# Fitting a Nanobody to a TonB Family Protein

The surface our nanobody covers is part helix and part β-sheet, with aromatic, aliphatic and polar side chains lying close together. It belongs to a TonB family protein from Sphingomonadaceae, and the sequence may represent just one domain.

Target: MPEQSDVVPVQAPDDKKASALAAYQSQIWARIAARKPVGLHLSGVAMVRFVVGREGELVSVELSSSSGNTALDRLALRTVRNASPFAAPPMYVERDQLIFTIPFSFH

Starting nanobody: QVQLQESGGGLVQAGGSLRLSCAASGRTSGILAMGWYRQAPGKERELVATIFTSGNKNYADSVRGRFTIARDNAKNTVYLQMNSLNPEDTAVYYCNADYRVGGLPLYQRYWGQGTQVTVSS

This is the structural model for those sequences.
């Protein structure tokens, strides 16, 4: 007697969307983290806001908050620029979800 | 997930004042910063003010000295006090929050639905 194969329903698209977005966020973070300088002794925290486009291009990068240290601020902006371009985001991610902020500091 | 509810918009004569409120609810422990943007008809959305959990604040040049942003941490509410209003301040004002994603040191922006401010001459 042949076994009847159970067809498992495909996961709902919303579950796939959440997983793909989380993976994309991790890739963005990892690219920036990999380019963060080490061994520097600058105090303060710069907050960098950046916008990613549909092709993964860096649309804009700016300080949303200065660290109070011009060298740290410039380094933070340069680090994000050097991490670009990013991978293209999942096609269903809305444009206003592609606005990110990352704290930039080191110890 | 965080939800943002704006209030306090309305119609005011030039020279008047309004105070906008934005209440954050849900999982608010992940909020890095809250702020306000505005969008006038036919224009792109522009920054008005931001307040960080550190207490640091940032203002657009066009509102500096007239607008004040403040946060009530106990209520997870941010206020925008708008003084000396002029017709060029007419816009929809959107609350925003930068919220931590996936346990990473990375924040993504969330938006409220907006509140209309109309300044008549």
């Amino acid at each position: 007697m042949p076994e009847q194969s159970d067809v498992v329903p495909v996961q709902a698209p919303d579950d796939k969307k959440a997983s793909a977005l989380a993976a994309y966020q991790s890739q963005i973070w990892a690219r920036i983290a990999a380019r963060k300088p080490v061994g520097l002794h600058l105090s303060g925290v710069a907050m960098v806001r950046f916008v990613v486009g549909r092709e993964g291009e860096l649309v804009s990068v700016e300080l949303s908050s200065s660290s109070g240290n011009t060298a740290l601020d410039r380094l933070a902006l340069r680090t994000v620029r050097n991490a670009s371009p990013f991978a293209a985001p999942p096609m269903y991610v809305e444009r206003d979800q592609l606005i990110f902020t990352i704290p930039f500091s080191f110890h | 997930q965080v939800q943002l509810q704006e209030s306090g918009g309305g119609l005011v004569q030039a020279g008047g004042s309004l105070r906008l409120s934005c209440a954050a609810s849900g999982r608010t422990s992940g909020i890095l910063a809250m702020g306000w943007y505005r969008q006038a008809p036919g224009k792109e959305r522009e920054l008005v003010a931001t307040i960080f959990t550190s207490g640091n604040k940032n203002y657009a040049d066009s509102v500096r000295g007239r607008f004040t942003i403040a946060r009530d941490n106990a209520k997870n509410t941010v206020y925008l006090q708008m003084n000396s209003l002029n017709p060029e301040d007419t816009a929809v004002y959107y609350c925003n929050a930068d919220y931590r994603v996936g346990g990473l040191p990375l924040y993504q922006r969330y938006w409220g639905q907006g509140t209309q401010v109309t300044v008549s001459s």

Numbering runs sequentially along each chain, with no antibody scheme. The binder's CDR3 loop pairs with the target strand bearing I99 and T101 and reaches the helix bearing Q25 and W29. CDR1 and CDR2 sit beside it on the sheet. All structures and binding outcomes here are computed, not measured.

Each candidate carries binder mutations made in the parent, the best design so far, and replaces it only if predicted to bind better.

## Candidate 1

We change G to N at position 103, which has no stable target contact, and Y to F at position 107, which rests on target T101 and P103. Compared with the parent, has predicted binding improved?

Result: Yes, it has, and this becomes the parent. F107 keeps the packing and a backbone hydrogen bond to target T101, so the hydroxyl seems dispensable. N103 finds no lasting partner, leaving the gain unexplained by the contacts.

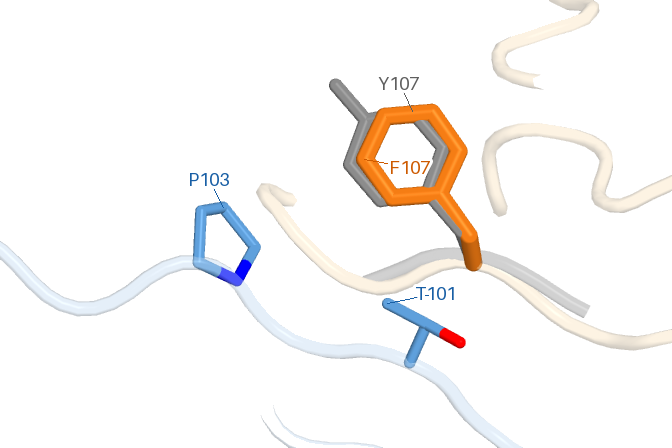
Y to F at position 107, with the old side chain gray, the new one orange, and target T101 and P103 blue. Each close-up shows one of several predicted models, with close polar atoms joined by dashes; a bond that most other predictions lack is treated as absent in the text.

## Candidate 2

Next come L to R at position 104 and P to Y at position 105, replacing two residues that lean on target W29. Should we expect binding to stay intact or change?

Result: Expect a change, much for the worse. The binder cannot be placed reliably. A charge beside the tryptophan or the loss of proline's stiffness could be responsible.

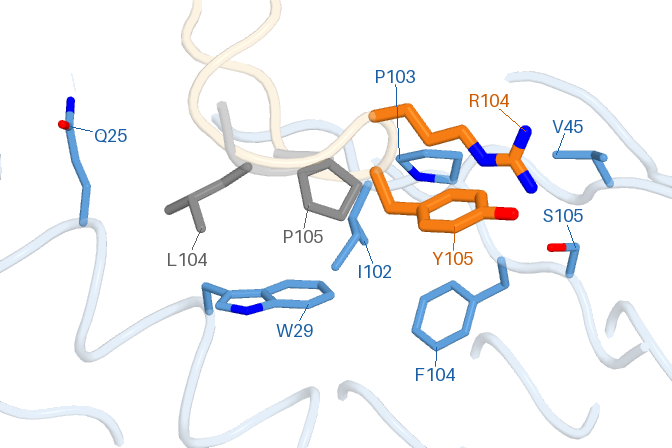
L to R at position 104 and P to Y at position 105, overlaid on the parent's pose near target W29 and P103.

## Candidate 3

Binder L104 touches target W29, while L106 nestles among target I28, F50 and F100. True or false: L to M at position 104 with L to A at position 106 would favor binding?

Result: False; predicted binding falls sharply, and no dependable pose emerges. Alanine probably leaves the hydrophobic hollow between helix and sheet unfilled, though methionine may contribute.

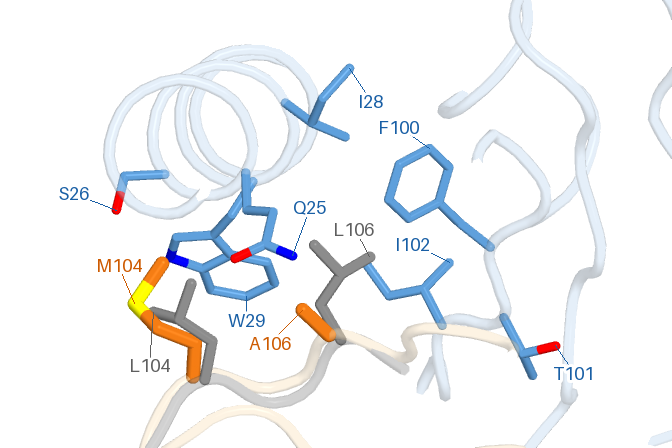
L to M at position 104 and L to A at position 106, overlaid on the parent's pose near target I28, W29 and F100.

## Candidate 4

Consider F to L at position 107 and Q to L at position 108. The phenylalanine covers target T101 and P103; the glutamine hydrogen-bonds to target Q25 and the Q97 backbone and lies against F100. Is this candidate going to bind worse?

Result: Yes, far worse by prediction, with no trustworthy placement. Leucine offers neither a flat ring nor side-chain hydrogen bonds, and either loss might matter.

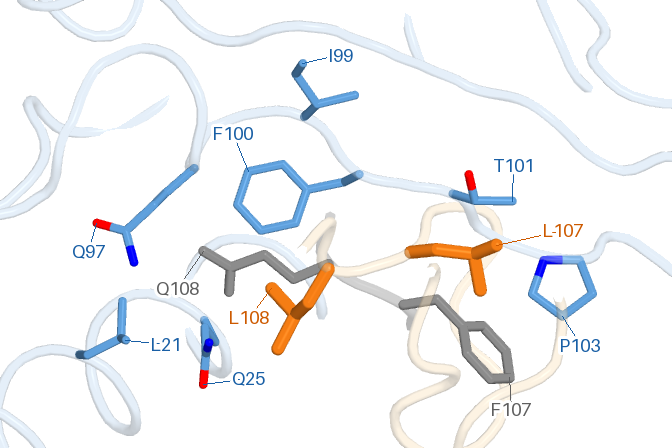
F to L at position 107 and Q to L at position 108, overlaid on the parent's pose near target Q25, Q97, T101 and P103.

## Candidate 5

Now take S to N at position 54, which has no regular target partner, and F to Y at position 107, over target T101 and P103. Has binding improved on the parent's?

Result: Yes, modelled binding improves, and both mutations carry forward. Y107 keeps the same contacts, and N54 makes no steady ones, but nearby binder N58 gains a hydrogen bond to the target S64 backbone. A subtle adjustment of CDR2 is one possible explanation.

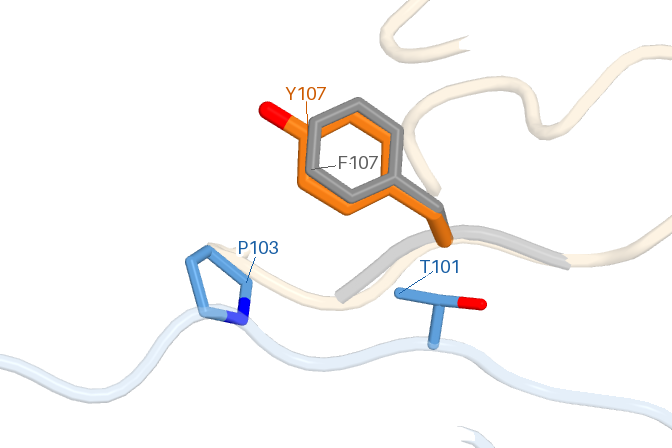
F to Y at position 107, beside target T101 and P103.

## Candidate 6

Binder L106 sits among target Q25, I28, F50 and F100, and binder Q108 hydrogen-bonds to target Q25 and Q97. Should L to I at position 106 and Q to I at position 108 leave binding intact, or change it?

Result: They change it, with a large predicted loss. I106 reaches target W29 and I102 but misses F50. I108 finds packing partners, including target L21 and L98, but loses glutamine's hydrogen bonds, and binder W111 leaves target D96. Added hydrophobic contact apparently cannot replace the original fit.

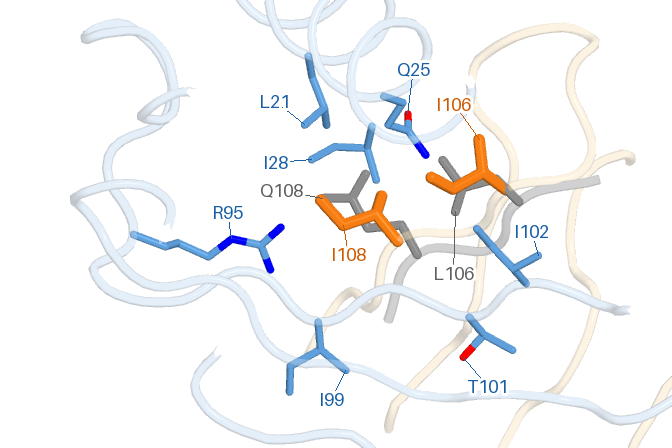
L to I at position 106 and Q to I at position 108, near target L21, Q25, I28 and I102.

## Candidate 7

Binder F52 spans target M47, S64 and S65, while binder L104 meets target W29. True or false: F to L at position 52 with L to V at position 104 would favor binding?

Result: False; the pair is predicted to disfavor it strongly. L52 keeps target M47 but trades the serines for V45, and V104 touches target S26 and W29. The pose moves, breaking the hydrogen bonds from binder N58 to target S64 and binder Q108 to target Q25. The smaller side chains may let the binder slip.

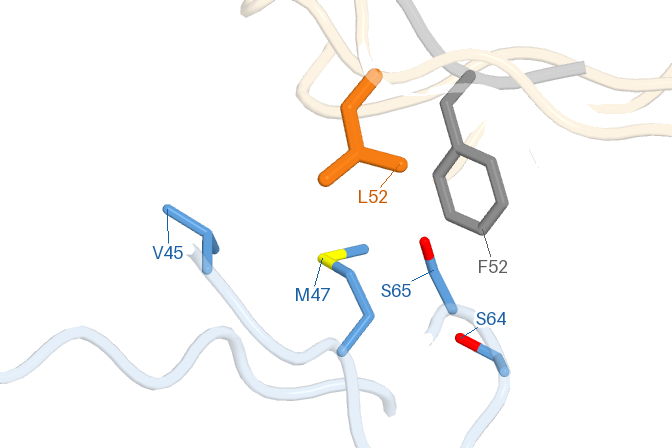
F to L at position 52, among target V45, M47, S64 and S65.

## Candidate 8

Here both residues grow: L to Y at position 104, against target W29, and Y to W at position 107, against target T101 and P103. Will this version bind worse?

Result: Yes, computed binding is much worse. Y104 adds a hydrogen bond to the target S26 backbone. W107 keeps its backbone bond to target T101 but loses the packing there, and binder F52 and N58 lose their contacts with the target serines. Extra bulk in CDR3 may lever CDR2 away.

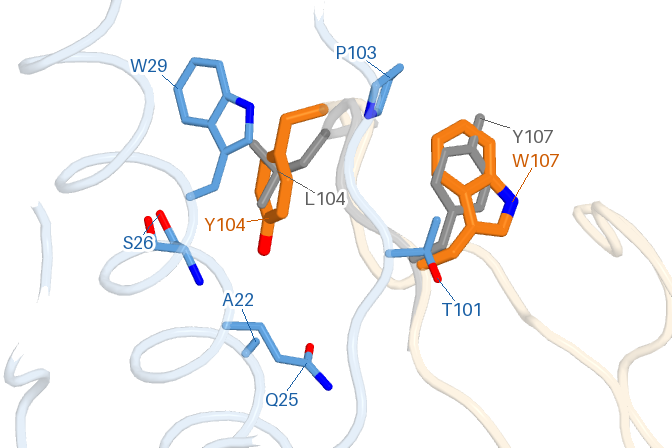
L to Y at position 104 and Y to W at position 107, near target S26, W29, T101 and P103.

## Candidate 9

We change V to Y at position 101, which touches target Q25, and P to E at position 105, which touches target W29. Is binding better than the parent's?

Result: No, predicted binding declines steeply, and the pose is uncertain. Tyrosine may crowd the helix, while glutamate removes a backbone constraint and brings charge to a largely nonpolar spot.

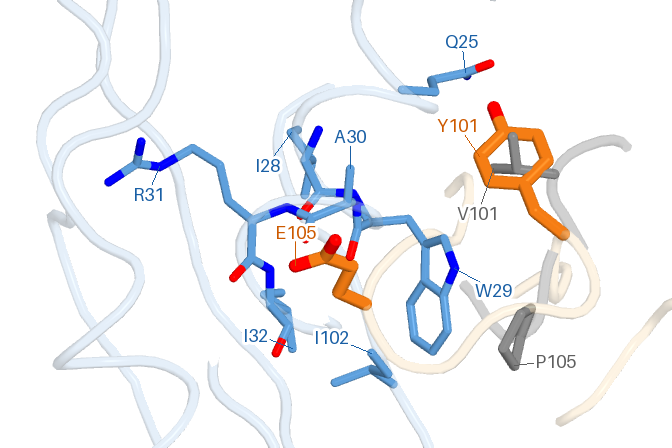
V to Y at position 101 and P to E at position 105, overlaid on the parent's pose near target Q25 and W29.

## Candidate 10

Binder N58 hydrogen-bonds to the target S64 backbone, and binder P105 rests on target W29. Do we expect N to R at position 58 and P to R at position 105 to preserve binding or alter it?

Result: Alter it, for the worse, in the prediction. R58 only grazes target L63 and S64, and R105 lies against target P103 instead of W29. Binder L106 also exchanges target I28 for W29. Long, flexible arginines seem poor substitutes for these compact contacts.

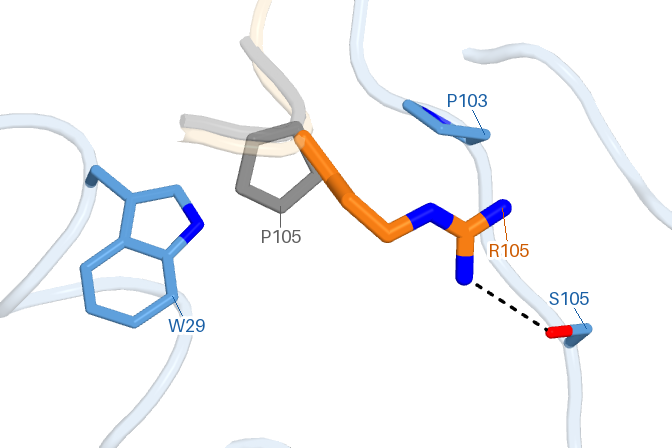
P to R at position 105, near target W29, P103 and S105.

## Candidate 11

The same contacts, with target S64 and W29, are at stake in N to S at position 58 and P to I at position 105. True or false: this pair would favor binding?

Result: False; modelled binding is far poorer, without a convincing pose. Serine may be too short for the hydrogen bond, and isoleucine, though hydrophobic, cannot constrain the loop as proline does.

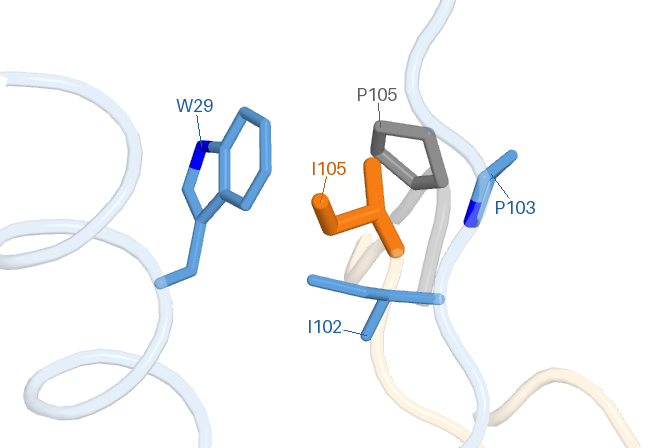
P to I at position 105, near target W29, I102 and P103.

## Candidate 12

Take N to H at position 56, which just brushes target S65, and Q to L at position 108, which hydrogen-bonds to target Q25 and Q97. Is binding going to suffer?

Result: Yes, it is predicted to suffer badly, and no reliable arrangement appears. Histidine may play a part, but another failure without Q108 suggests that its amide matters.

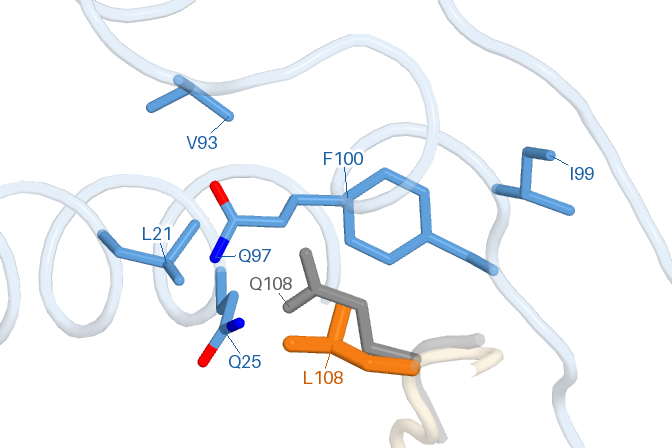
Q to L at position 108, near target Q25, Q97 and F100.

## Candidate 13

Binder L32 contacts target M47 and T101, and binder F52 covers target M47, S64 and S65. With L to P at position 32 and F to W at position 52, has binding improved?

Result: No, computed binding drops greatly, leaving the placement unresolved. Proline could distort CDR1, or tryptophan could be too large for this patch of sheet.

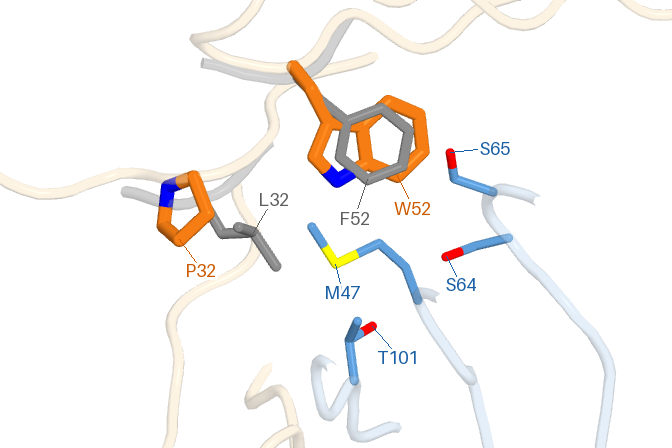
L to P at position 32 and F to W at position 52, overlaid on the parent's pose near target M47, S64, S65 and T101.

## Candidate 14

Now come Y to R at position 107, replacing the ring on target T101 and P103, and Q to Y at position 108, replacing the amide between target Q25 and Q97. Should binding hold steady or change?

Result: It changes, with a severe predicted decline and no credible pose. Arginine probably covers the strand poorly, and tyrosine is unlikely to reproduce glutamine's hydrogen-bond geometry.

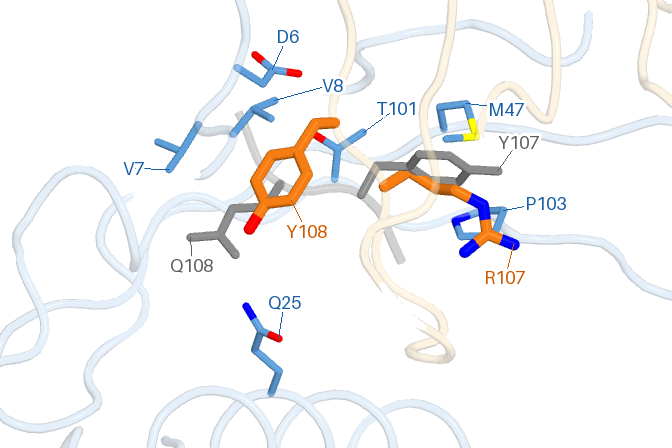
Y to R at position 107 and Q to Y at position 108, near target Q25, T101 and P103.

## Candidate 15

Binder L104 leans on target W29. Binder R109 lies against target I99 and pairs with its backbone, close to target R49. True or false: L to I at position 104 with R to L at position 109 would favor binding?

Result: True, by prediction, and this becomes the parent. I104 retains target W29, L109 retains both interactions with target I99, and binder D98 gains a salt bridge to target R49. Removing a positive charge plausibly relieves repulsion and frees that target arginine to pair, although neither mutation is tested alone.

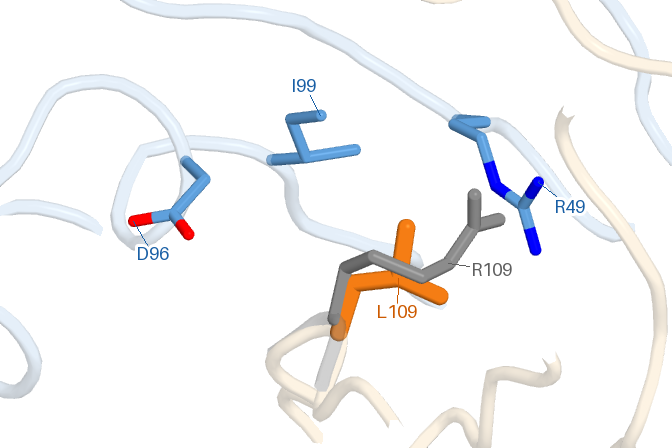
R to L at position 109, near target R49, D96 and I99.

## Candidate 16

We change F to Y at position 52, over target M47, S64 and S65, and P to N at position 105, against target W29. Is this candidate going to bind worse?

Result: Yes, predicted binding is worse. Y52 keeps its packing and adds a hydrogen bond to target S64, but N105 meets target P103 instead of W29. The binder shifts, and its W111 loses target D96. The new bond apparently fails to offset the altered seating.

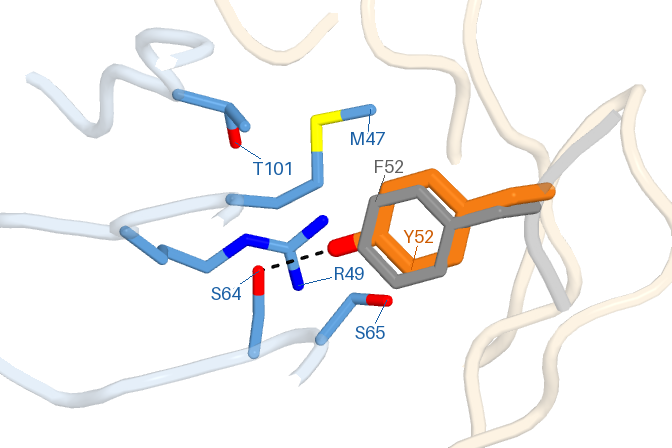
F to Y at position 52, near target M47, S64 and S65.

## The overall best design

Candidate 15 is best, with predicted binding far better than the start and a confidently modelled interface. It carries S to N at position 54, G to N at position 103, L to I at position 104 and R to L at position 109. Position 107 is back to tyrosine.

Final nanobody: QVQLQESGGGLVQAGGSLRLSCAASGRTSGILAMGWYRQAPGKERELVATIFTNGNKNYADSVRGRFTIARDNAKNTVYLQMNSLNPEDTAVYYCNADYRVGNIPLYQLYWGQGTQVTVSS

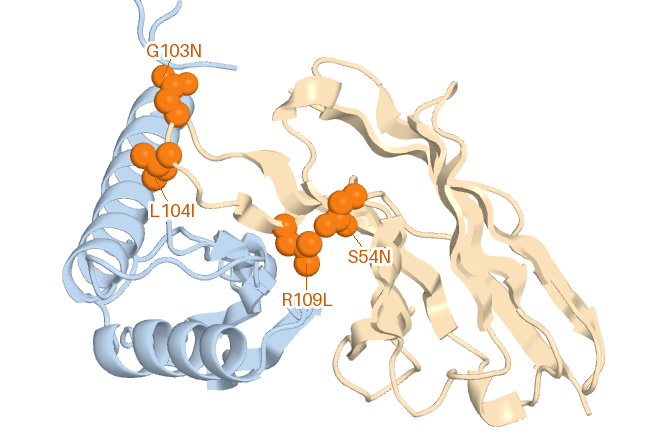
The whole final complex, with the target pale blue, the binder pale orange and side chains that differ from the start as orange spheres.

## What this target wants from a binder

Because the mutations come in pairs, individual preferences remain inferences. The predictions favor a CDR3 whose backbone pairs with target T101 and I99 through positions 107 and 109. They favor tyrosine or phenylalanine at 107, leucine at 106 to fill the hollow by target F50 and F100, and glutamine at 108 to hydrogen-bond with target Q25. Target W29 is best served by isoleucine or leucine at 104 and proline at 105; every candidate replacing that proline fares worse.

On the sheet, the predictions favor binder L32 and F52 around target M47, asparagines at 56 and 58 beside the target serines, and uncharged leucine at 109, with binder D98 paired to target R49. The binder's framework adds Y37 against target R49, and R45 and W111 against target D96.

They argue against positive charge beside target R49, shrinking or reshaping binder L106, trading the amide of binder Q108 for hydrophobic bulk, and putting tryptophan at 52 or 107. Above all, they disfavor new contacts that come at the cost of the binder's seating across helix and sheet.